# Editing an antibody Fv against a Bacteroidales XRE family transcriptional regulator

Target, an XRE family transcriptional regulator from Bacteroidales: MEKEMINRLKIVLAEEQKSSKWLAEQLGKDRATVSKWVTNTMQPDARNLLRIAEALNIDAGRLLNQKHLNNERNRYYSTDKVR

Starting Fv, numbered sequentially along each chain: VH: EVQLVESGGGLVQPGGSLRLSCATSGYTSDYFETHWVRQAPGKGLEWVASISSRLSRTNYNQRFKGRFTISLDKSKRTAYLQMNSLRAEDTAVYYCASIPNAPLDYWGQGTLVTVSS VL: DIQMTQSPSSLSASVGDRVTITCRASQLINIFGINFLHWYQQKPGKAPKVLISYASRLQSGVPSRFSGSGSGTDFTLTISSLQPEDFATYYCQHGLDNIATFGQGTKVEIK

Here is the predicted structure of the unmutated complex.
């Protein structure tokens, strides 16, 4: 059973029929760094998410568990921030 | 190249039904997401519904109070919009649009739905 | 539900003018530092065309006179020097959660 993940890069790579090796090459990144993103042990920052989306030619929203992150954002910032 | 083609529009009486189709081609991805967006004559864009190929997940604009249902035939890469209990204010051009790439970057030509007596 | 409100609803301008259109979301539309706000241009009889994605990313083939700014709930589309081909209707749109809610549009007309 799949657990709640912050990013969905593993699923998206499968849907696009691309490897994490290919992605690392496209971004000029360490394979180890991309592997940590794919396994959700580390998260790409916003800039790298947009670079991933561009390399895959996809909407960046596909890379994120948007419902979960929306809920977390609203819990953390609902009382004192609007950006 | 990605192409979207709408069909199924036409003239229908109030209270009637139509089913619109959005056939997509040119994808190399196993994922696709189809949106229906309508535009009444002289009016702005109004989002209607979306469906994604991942788990056939659907989203709806609540303005239509369940009168419209979106569905997907993954094997034909075709999305459908079932429109029931049609009203004169549903008269519009209905576009399908896809997000395999940047936001709503591929649009069909639109199909006209006219609801009148 | 997140409403998108544009201002103004219409404007008249001359070729060469600087044009500014604003868009406000009723709730935050940024997640993970990404603004899910997009700008579209539509000419009569045509399907809309995306100009700017993620608030500020200019789409390929779109002239550099178009720019976008803003974050969170308040966003701006700017045309630095209006050209004859820019007379059109412009829409903002949020793209959260596989939803594509549009603003009401801003019609830019020749003076």
């Amino acid at each position: 059973m799949e657990k709640e993940m912050i990013n969905r890069l593993k699923i998206v790579l499968a849907e696009e029929q691309k490897s994490s090796k290919w992605l690392a090459e496209q971004l000029g990144k360490d394979r180890a760094t991309v592997s940590k993103w794919v396994t959700n042990t580390m998260q790409p920052d916003a800039r790298n998410l947009l670079r991933i989306a561009e390399a895959l030619n996809i909407d960046a929203g596909r890379l994120l568990n948007q419902k979960h992150l929306n809920n977390e954002r609203n819990r953390y910032y609902s009382t004192d921030k609007v950006r | 190249e990605v192409q979207l083609v709408e069909s199924g529009g036409g003239l229908v009486q109030p209270g009637g039904s139509l089913r619109l189709s959005c056939a997509t081609s040119g994808y190399t991805s196993d994922y696709f997401e189809t949106h229906w967006v309508r535009q009444a004559p002289g009016k702005g864009l109004e989002w209607v519904a979306s469906i994604s190929s991942r788990l056939s997940r659907t989203n709806y604009n609540q303005r239509f109070k369940g009168r419209f249902t979106i569905s997907l035939d993954k094997s034909k890469r075709t999305a459908y919009l079932q429109m029931n209990s049609l009203r004169a204010e549903d008269t519009a051009v209905y576009y399908c649009a896809s997000i395999p790439n940047a936001p709503l970057d591929y649009w069909g030509q639109g199909t006209l739905v006219t609801v009148s007596s | 539900d997140i409403q998108m409100t544009q201002s103004p609803s219409s404007l008249s301008a001359s070729v060469g003018d600087r044009v500014t259109i604003t868009c406000r979301a009723s709730q935050l539309i940024n997640i993970f530092g990404i603004n899910f706000l997009h700008w579209y241009q539509q000419k009569p009889g045509k399907a809309p065309k995306v100009l700017i994605s993620y608030a500020s990313r200019l789409q390929s083939g779109v002239p550099s006179r178009f720019s976008g700014s803003g974050s969170g709930t308040d966003f701006t589309l700017t045309i630095s020097s209006l050209q004859p081909e820019d007379f059109a209707t412009y829409y903002c749109q949020h793209g959260l959660d596989n939803i594509a809610t549009f603003g009401q549009g801003t019609k830019v007309e020749i003076k």

The structures and binding effects here are model predictions, and experiments might show something different.

## The light chain's CDR-L1 loop

Step 1 was light G33→T, and predicted affinity fell sharply. The glycine had only grazed target A46, and with threonine there was no reliable model of the complex. Glycine may have allowed a backbone shape or a close approach that a branched side chain could not.

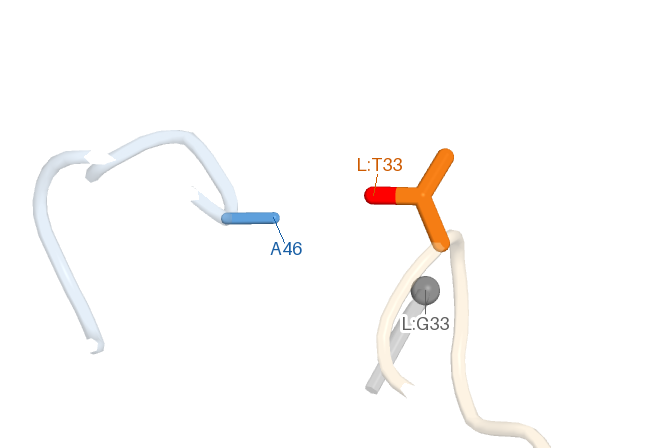
Light G33→T beside target A46, with the old side chain in gray, the new one in orange and target residues in blue. In every panel, a dashed line is a polar contact in that particular model; the text counts only contacts that most of the models share.

Step 2, light G33→V, also brought a large fall in predicted affinity. Valine resembles threonine in shape but has no hydroxyl, and it too left the binding mode uncertain. That pointed to bulk or backbone geometry near target A46 as the likely problem, more than polarity.

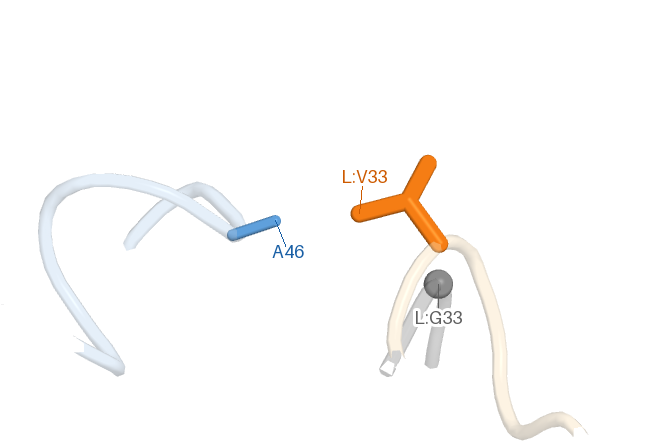
Light G33→V beside target A46.

With light F36→T in step 3, predicted affinity fell. The phenylalanine had rested against target A60, G61 and L64, whereas the threonine lay against target Q17 in a different pose. A small polar side chain probably could not cover the nonpolar patch that the ring had occupied.

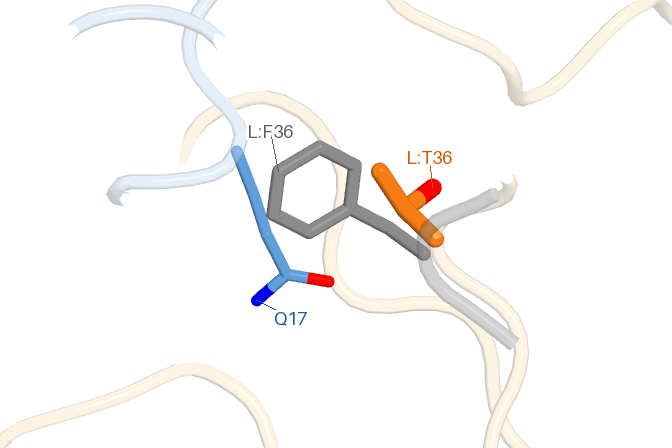
Light F36→T with target Q17, the old binder superimposed on the new pose.

Step 4 made light N30→L, and predicted affinity rose. The asparagine's backbone had hydrogen-bonded to target R73, which the leucine only brushed. Nearby, light L28 gained packing against target Y77, while light I31 lost its packing against target Q66. The loop may have settled more favorably, though these contacts did not clearly explain the gain. This variant became the parent sequence.

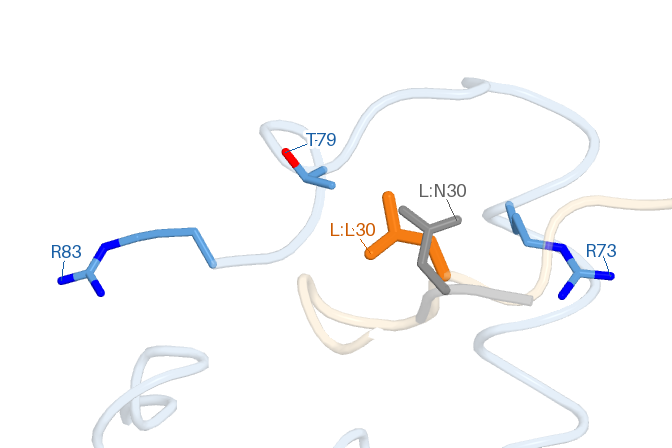
Light N30→L with target R73, T79 and R83.

## The heavy loops and CDR-L2

Predicted affinity fell in step 5, heavy Y31→N. This CDR-H1 tyrosine had lain against target E15 and R62, whereas asparagine touched and hydrogen-bonded to target E16. The pose shifted, and heavy D30 lost its packing and backbone hydrogen bond with target E15, although heavy R54 now packed there. The new polar contact apparently did not make up for the broad ring and its neighbor's hold.

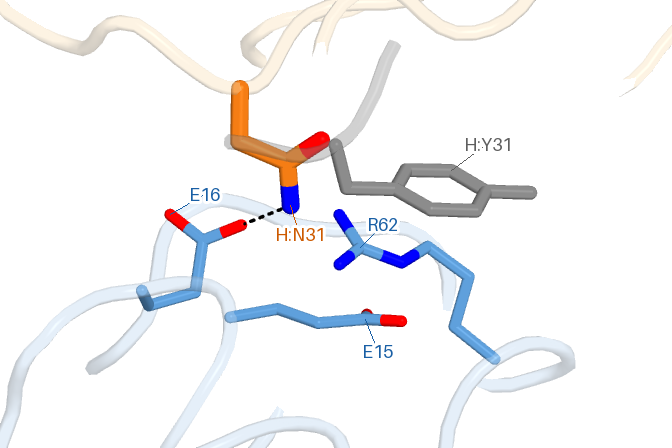
Heavy Y31→N with target E15, E16 and R62.

Step 6, heavy P100→Y in CDR-H3, lowered predicted affinity. Proline had made backbone-to-backbone hydrogen bonds with target I58 and D59, and tyrosine kept only the one to D59. Heavy N101 switched its hydrogen bond to the backbone of target N57, and heavy D30 again let go of target E15. Proline's restricted backbone may have been holding the loop in register with the target.

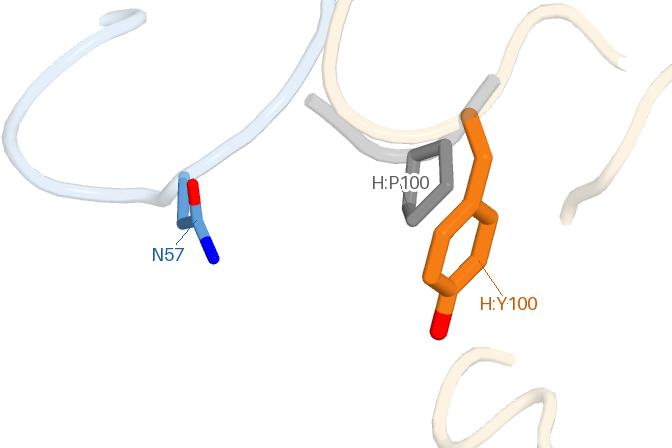
Heavy P100→Y near target N57.

In step 7, light Y54→F in CDR-L2 sent predicted affinity down steeply. The tyrosine had packed against target L50 and A60 while hydrogen-bonding to target D59 and the backbone of A60. With phenylalanine, the Fv could not be placed with any certainty. Since only the hydroxyl was removed, those hydrogen bonds were probably an important anchor.

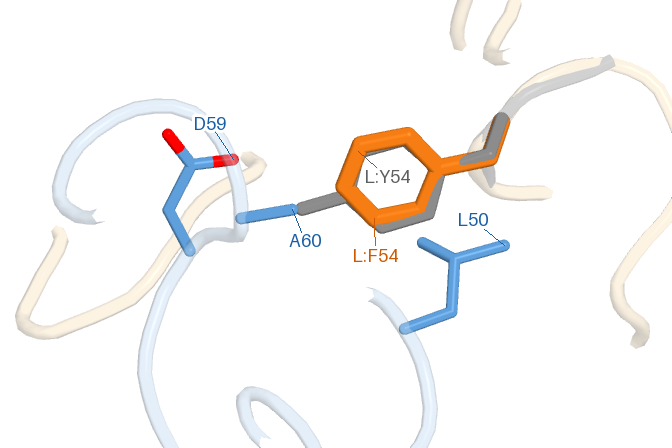
Light Y54→F with target L50, D59 and A60, the variant superimposed on the parent sequence's pose.

Heavy S29→D came in step 8, with a large fall in predicted affinity. This CDR-H1 serine had hydrogen-bonded to target E16, and the aspartate variant gave no dependable pose. A hydroxyl can donate a hydrogen bond to glutamate, but a charged aspartate cannot, and it was likely repelled by target E15 and E16.

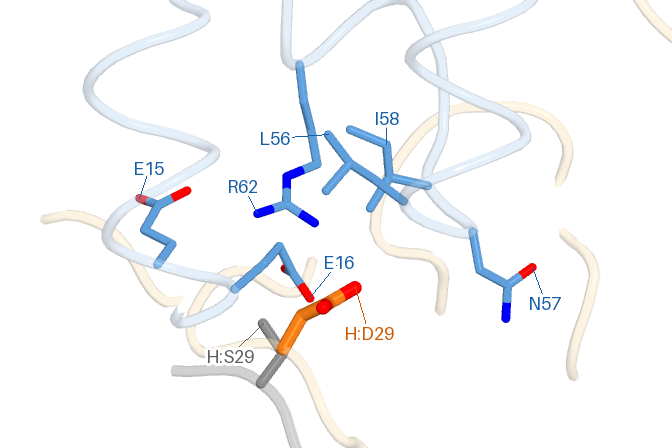
Heavy S29→D with target E15, E16, L56, N57, I58 and R62, the variant superimposed on the parent sequence's pose.

Step 9 was heavy P100→N, and predicted affinity fell. Like tyrosine, asparagine kept the backbone hydrogen bond to target D59 and lost the one to target I58. Heavy N101 gained packing against that isoleucine, but light F36 lost its packing against target A60. Two quite different replacements giving up the same bond suggested that proline's contribution was the shape of the loop.

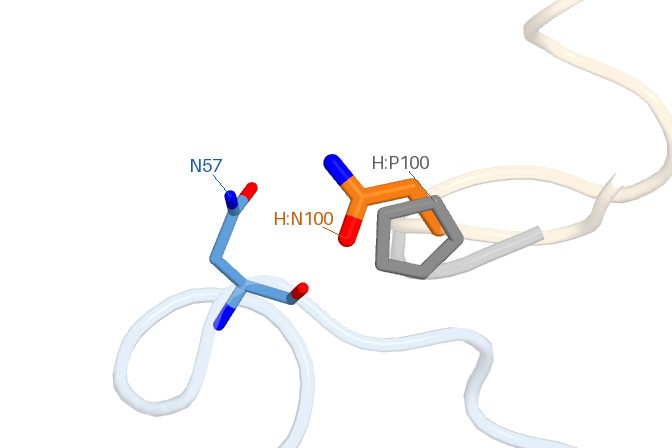
Heavy P100→N near target N57.

## Contacts around target L69, N70 and E15

Light F32→L, in step 10, lowered predicted affinity. The CDR-L1 phenylalanine had reached target I6, Q43, L49, L64 and L69, while leucine packed only against L69. Light F36 also lost its packing against target A60. Leucine was still hydrophobic, but it seemed too small to span this mostly nonpolar site.

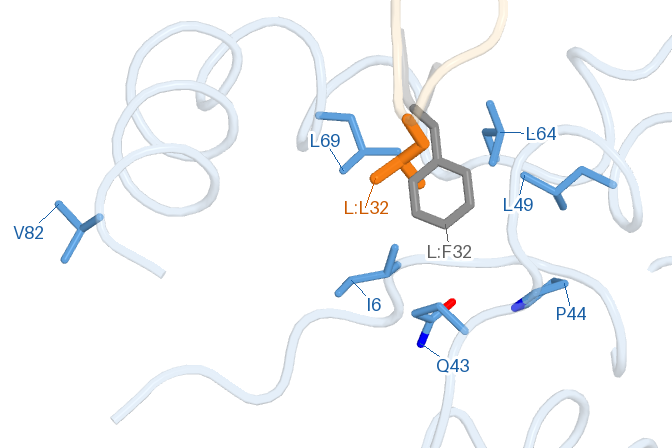
Light F32→L with target I6, Q43, P44, L49, L64, L69 and V82.

Predicted affinity fell a long way in step 11, light D97→S. This CDR-L3 aspartate had hydrogen-bonded to target N70 and, through its backbone, to target Q66. Serine left no trustworthy model of the complex. Its shorter side chain may have been unable to reach N70, though without a pose that remained a guess.

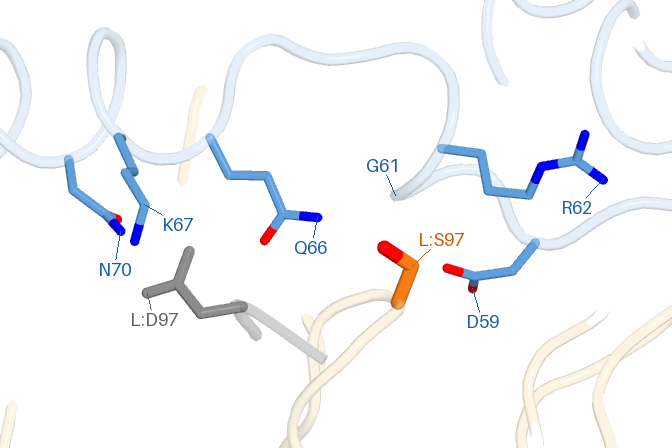
Light D97→S with target D59, G61, R62, Q66, K67 and N70, the variant superimposed on the parent sequence's pose.

Step 12 put heavy R54→T into CDR-H2, and predicted affinity fell sharply. The arginine had formed a salt bridge with target E15, despite sitting near the positive charges of target R8 and R62. Threonine hardly reached E15, and the pose shifted, costing heavy D30 its contacts with that glutamate and light F36 its packing against target A60. The salt bridge was apparently worth more than any relief from repulsion.

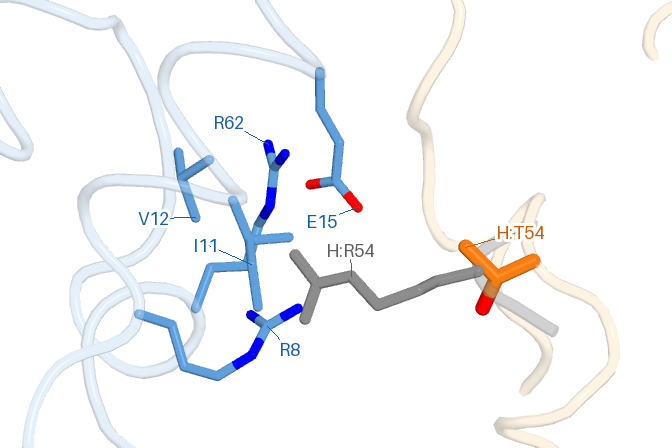
Heavy R54→T with target R8, I11, V12, E15 and R62.

## CDR-L1 and CDR-L3

In step 13, light Q27→D lowered predicted affinity. The glutamine had only skimmed target R73, and aspartate formed a salt bridge with it, but light L28 lost its packing against target Y77. A charge pair at the edge of an interface competes with water, so it may have contributed too little to offset the disturbance to the loop.

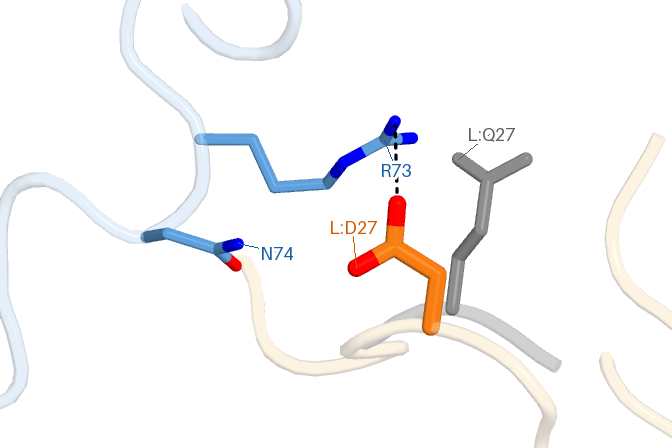
Light Q27→D with target R73 and N74.

With light D97→Y in step 14, predicted affinity rose. Tyrosine kept the aspartate's backbone hydrogen bond to target Q66, still hydrogen-bonded to target N70, and added packing against both. Elsewhere, light F32 traded target Q43 for P44, and light L28 lost its packing against target Y77. Taken with the serine result, this suggested that the position needed reach and hydrogen bonding more than negative charge. The edit joined light N30→L in the parent sequence.

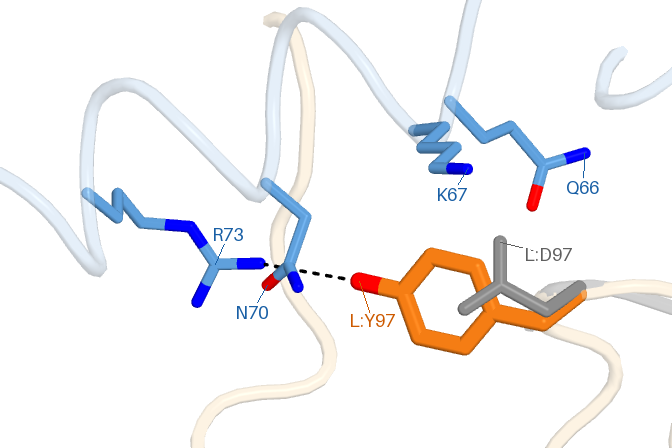
Light D97→Y with target Q66, K67, N70 and R73.

Step 15, light F36→L, caused a large fall in predicted affinity. Where the ring had packed against target A60, G61 and L64, leucine made only glancing contact with target G61 and Q66. The pose shifted, and light F32 lost its packing against target P44. Neither threonine nor leucine had held this patch, which suggested a need for the ring's size and flat face.

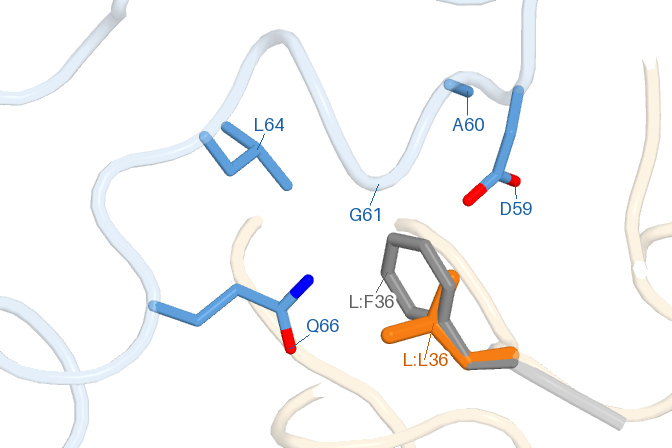
Light F36→L with target D59, A60, G61, L64 and Q66.

## The interface as a whole

The best design carried light N30→L and light D97→Y. Its predicted affinity was higher than that of the starting Fv, and its interface was modelled with confidence.

Final sequence: VH: EVQLVESGGGLVQPGGSLRLSCATSGYTSDYFETHWVRQAPGKGLEWVASISSRLSRTNYNQRFKGRFTISLDKSKRTAYLQMNSLRAEDTAVYYCASIPNAPLDYWGQGTLVTVSS VL: DIQMTQSPSSLSASVGDRVTITCRASQLILIFGINFLHWYQQKPGKAPKVLISYASRLQSGVPSRFSGSGSGTDFTLTISSLQPEDFATYYCQHGLYNIATFGQGTKVEIK

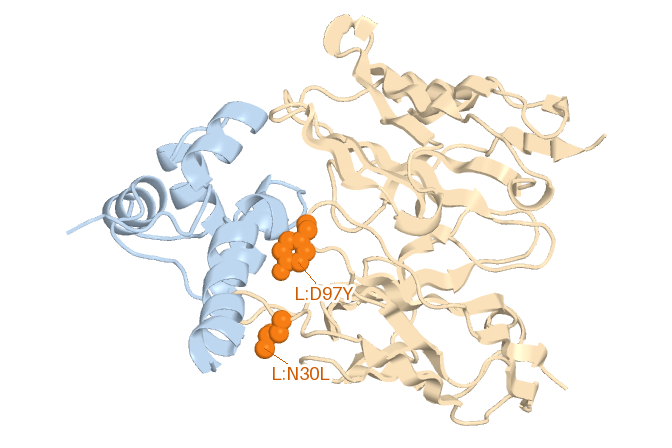
The whole final complex, with the target in pale blue, the Fv in pale orange and the side chains that differ from the start as orange spheres.

The predictions favored aromatic rings on the target's nonpolar surface: light F32 against target L49, L64 and L69, and light F36 against target A60, G61 and L64. They favored tyrosine where packing and hydrogen bonding could be combined, with light Y54 at target D59 and A60 and light Y97 at target Q66 and N70. Leucine was preferred to asparagine at light position 30, for less clear reasons.

At the target's acidic E15 and E16, the models preferred a hydrogen-bond donor at heavy S29, a broad ring at heavy Y31 and a long, positive side chain at heavy R54. Light G33 and heavy P100 were best left alone, probably because they shaped their loops.

The predictions argued against shrinking the aromatic contacts, removing the light Y54 hydroxyl, shortening light position 97, placing branched side chains at light position 33 or putting an acid beside target E16. They also did not reward a new hydrogen bond or salt bridge when it came at the cost of existing packing.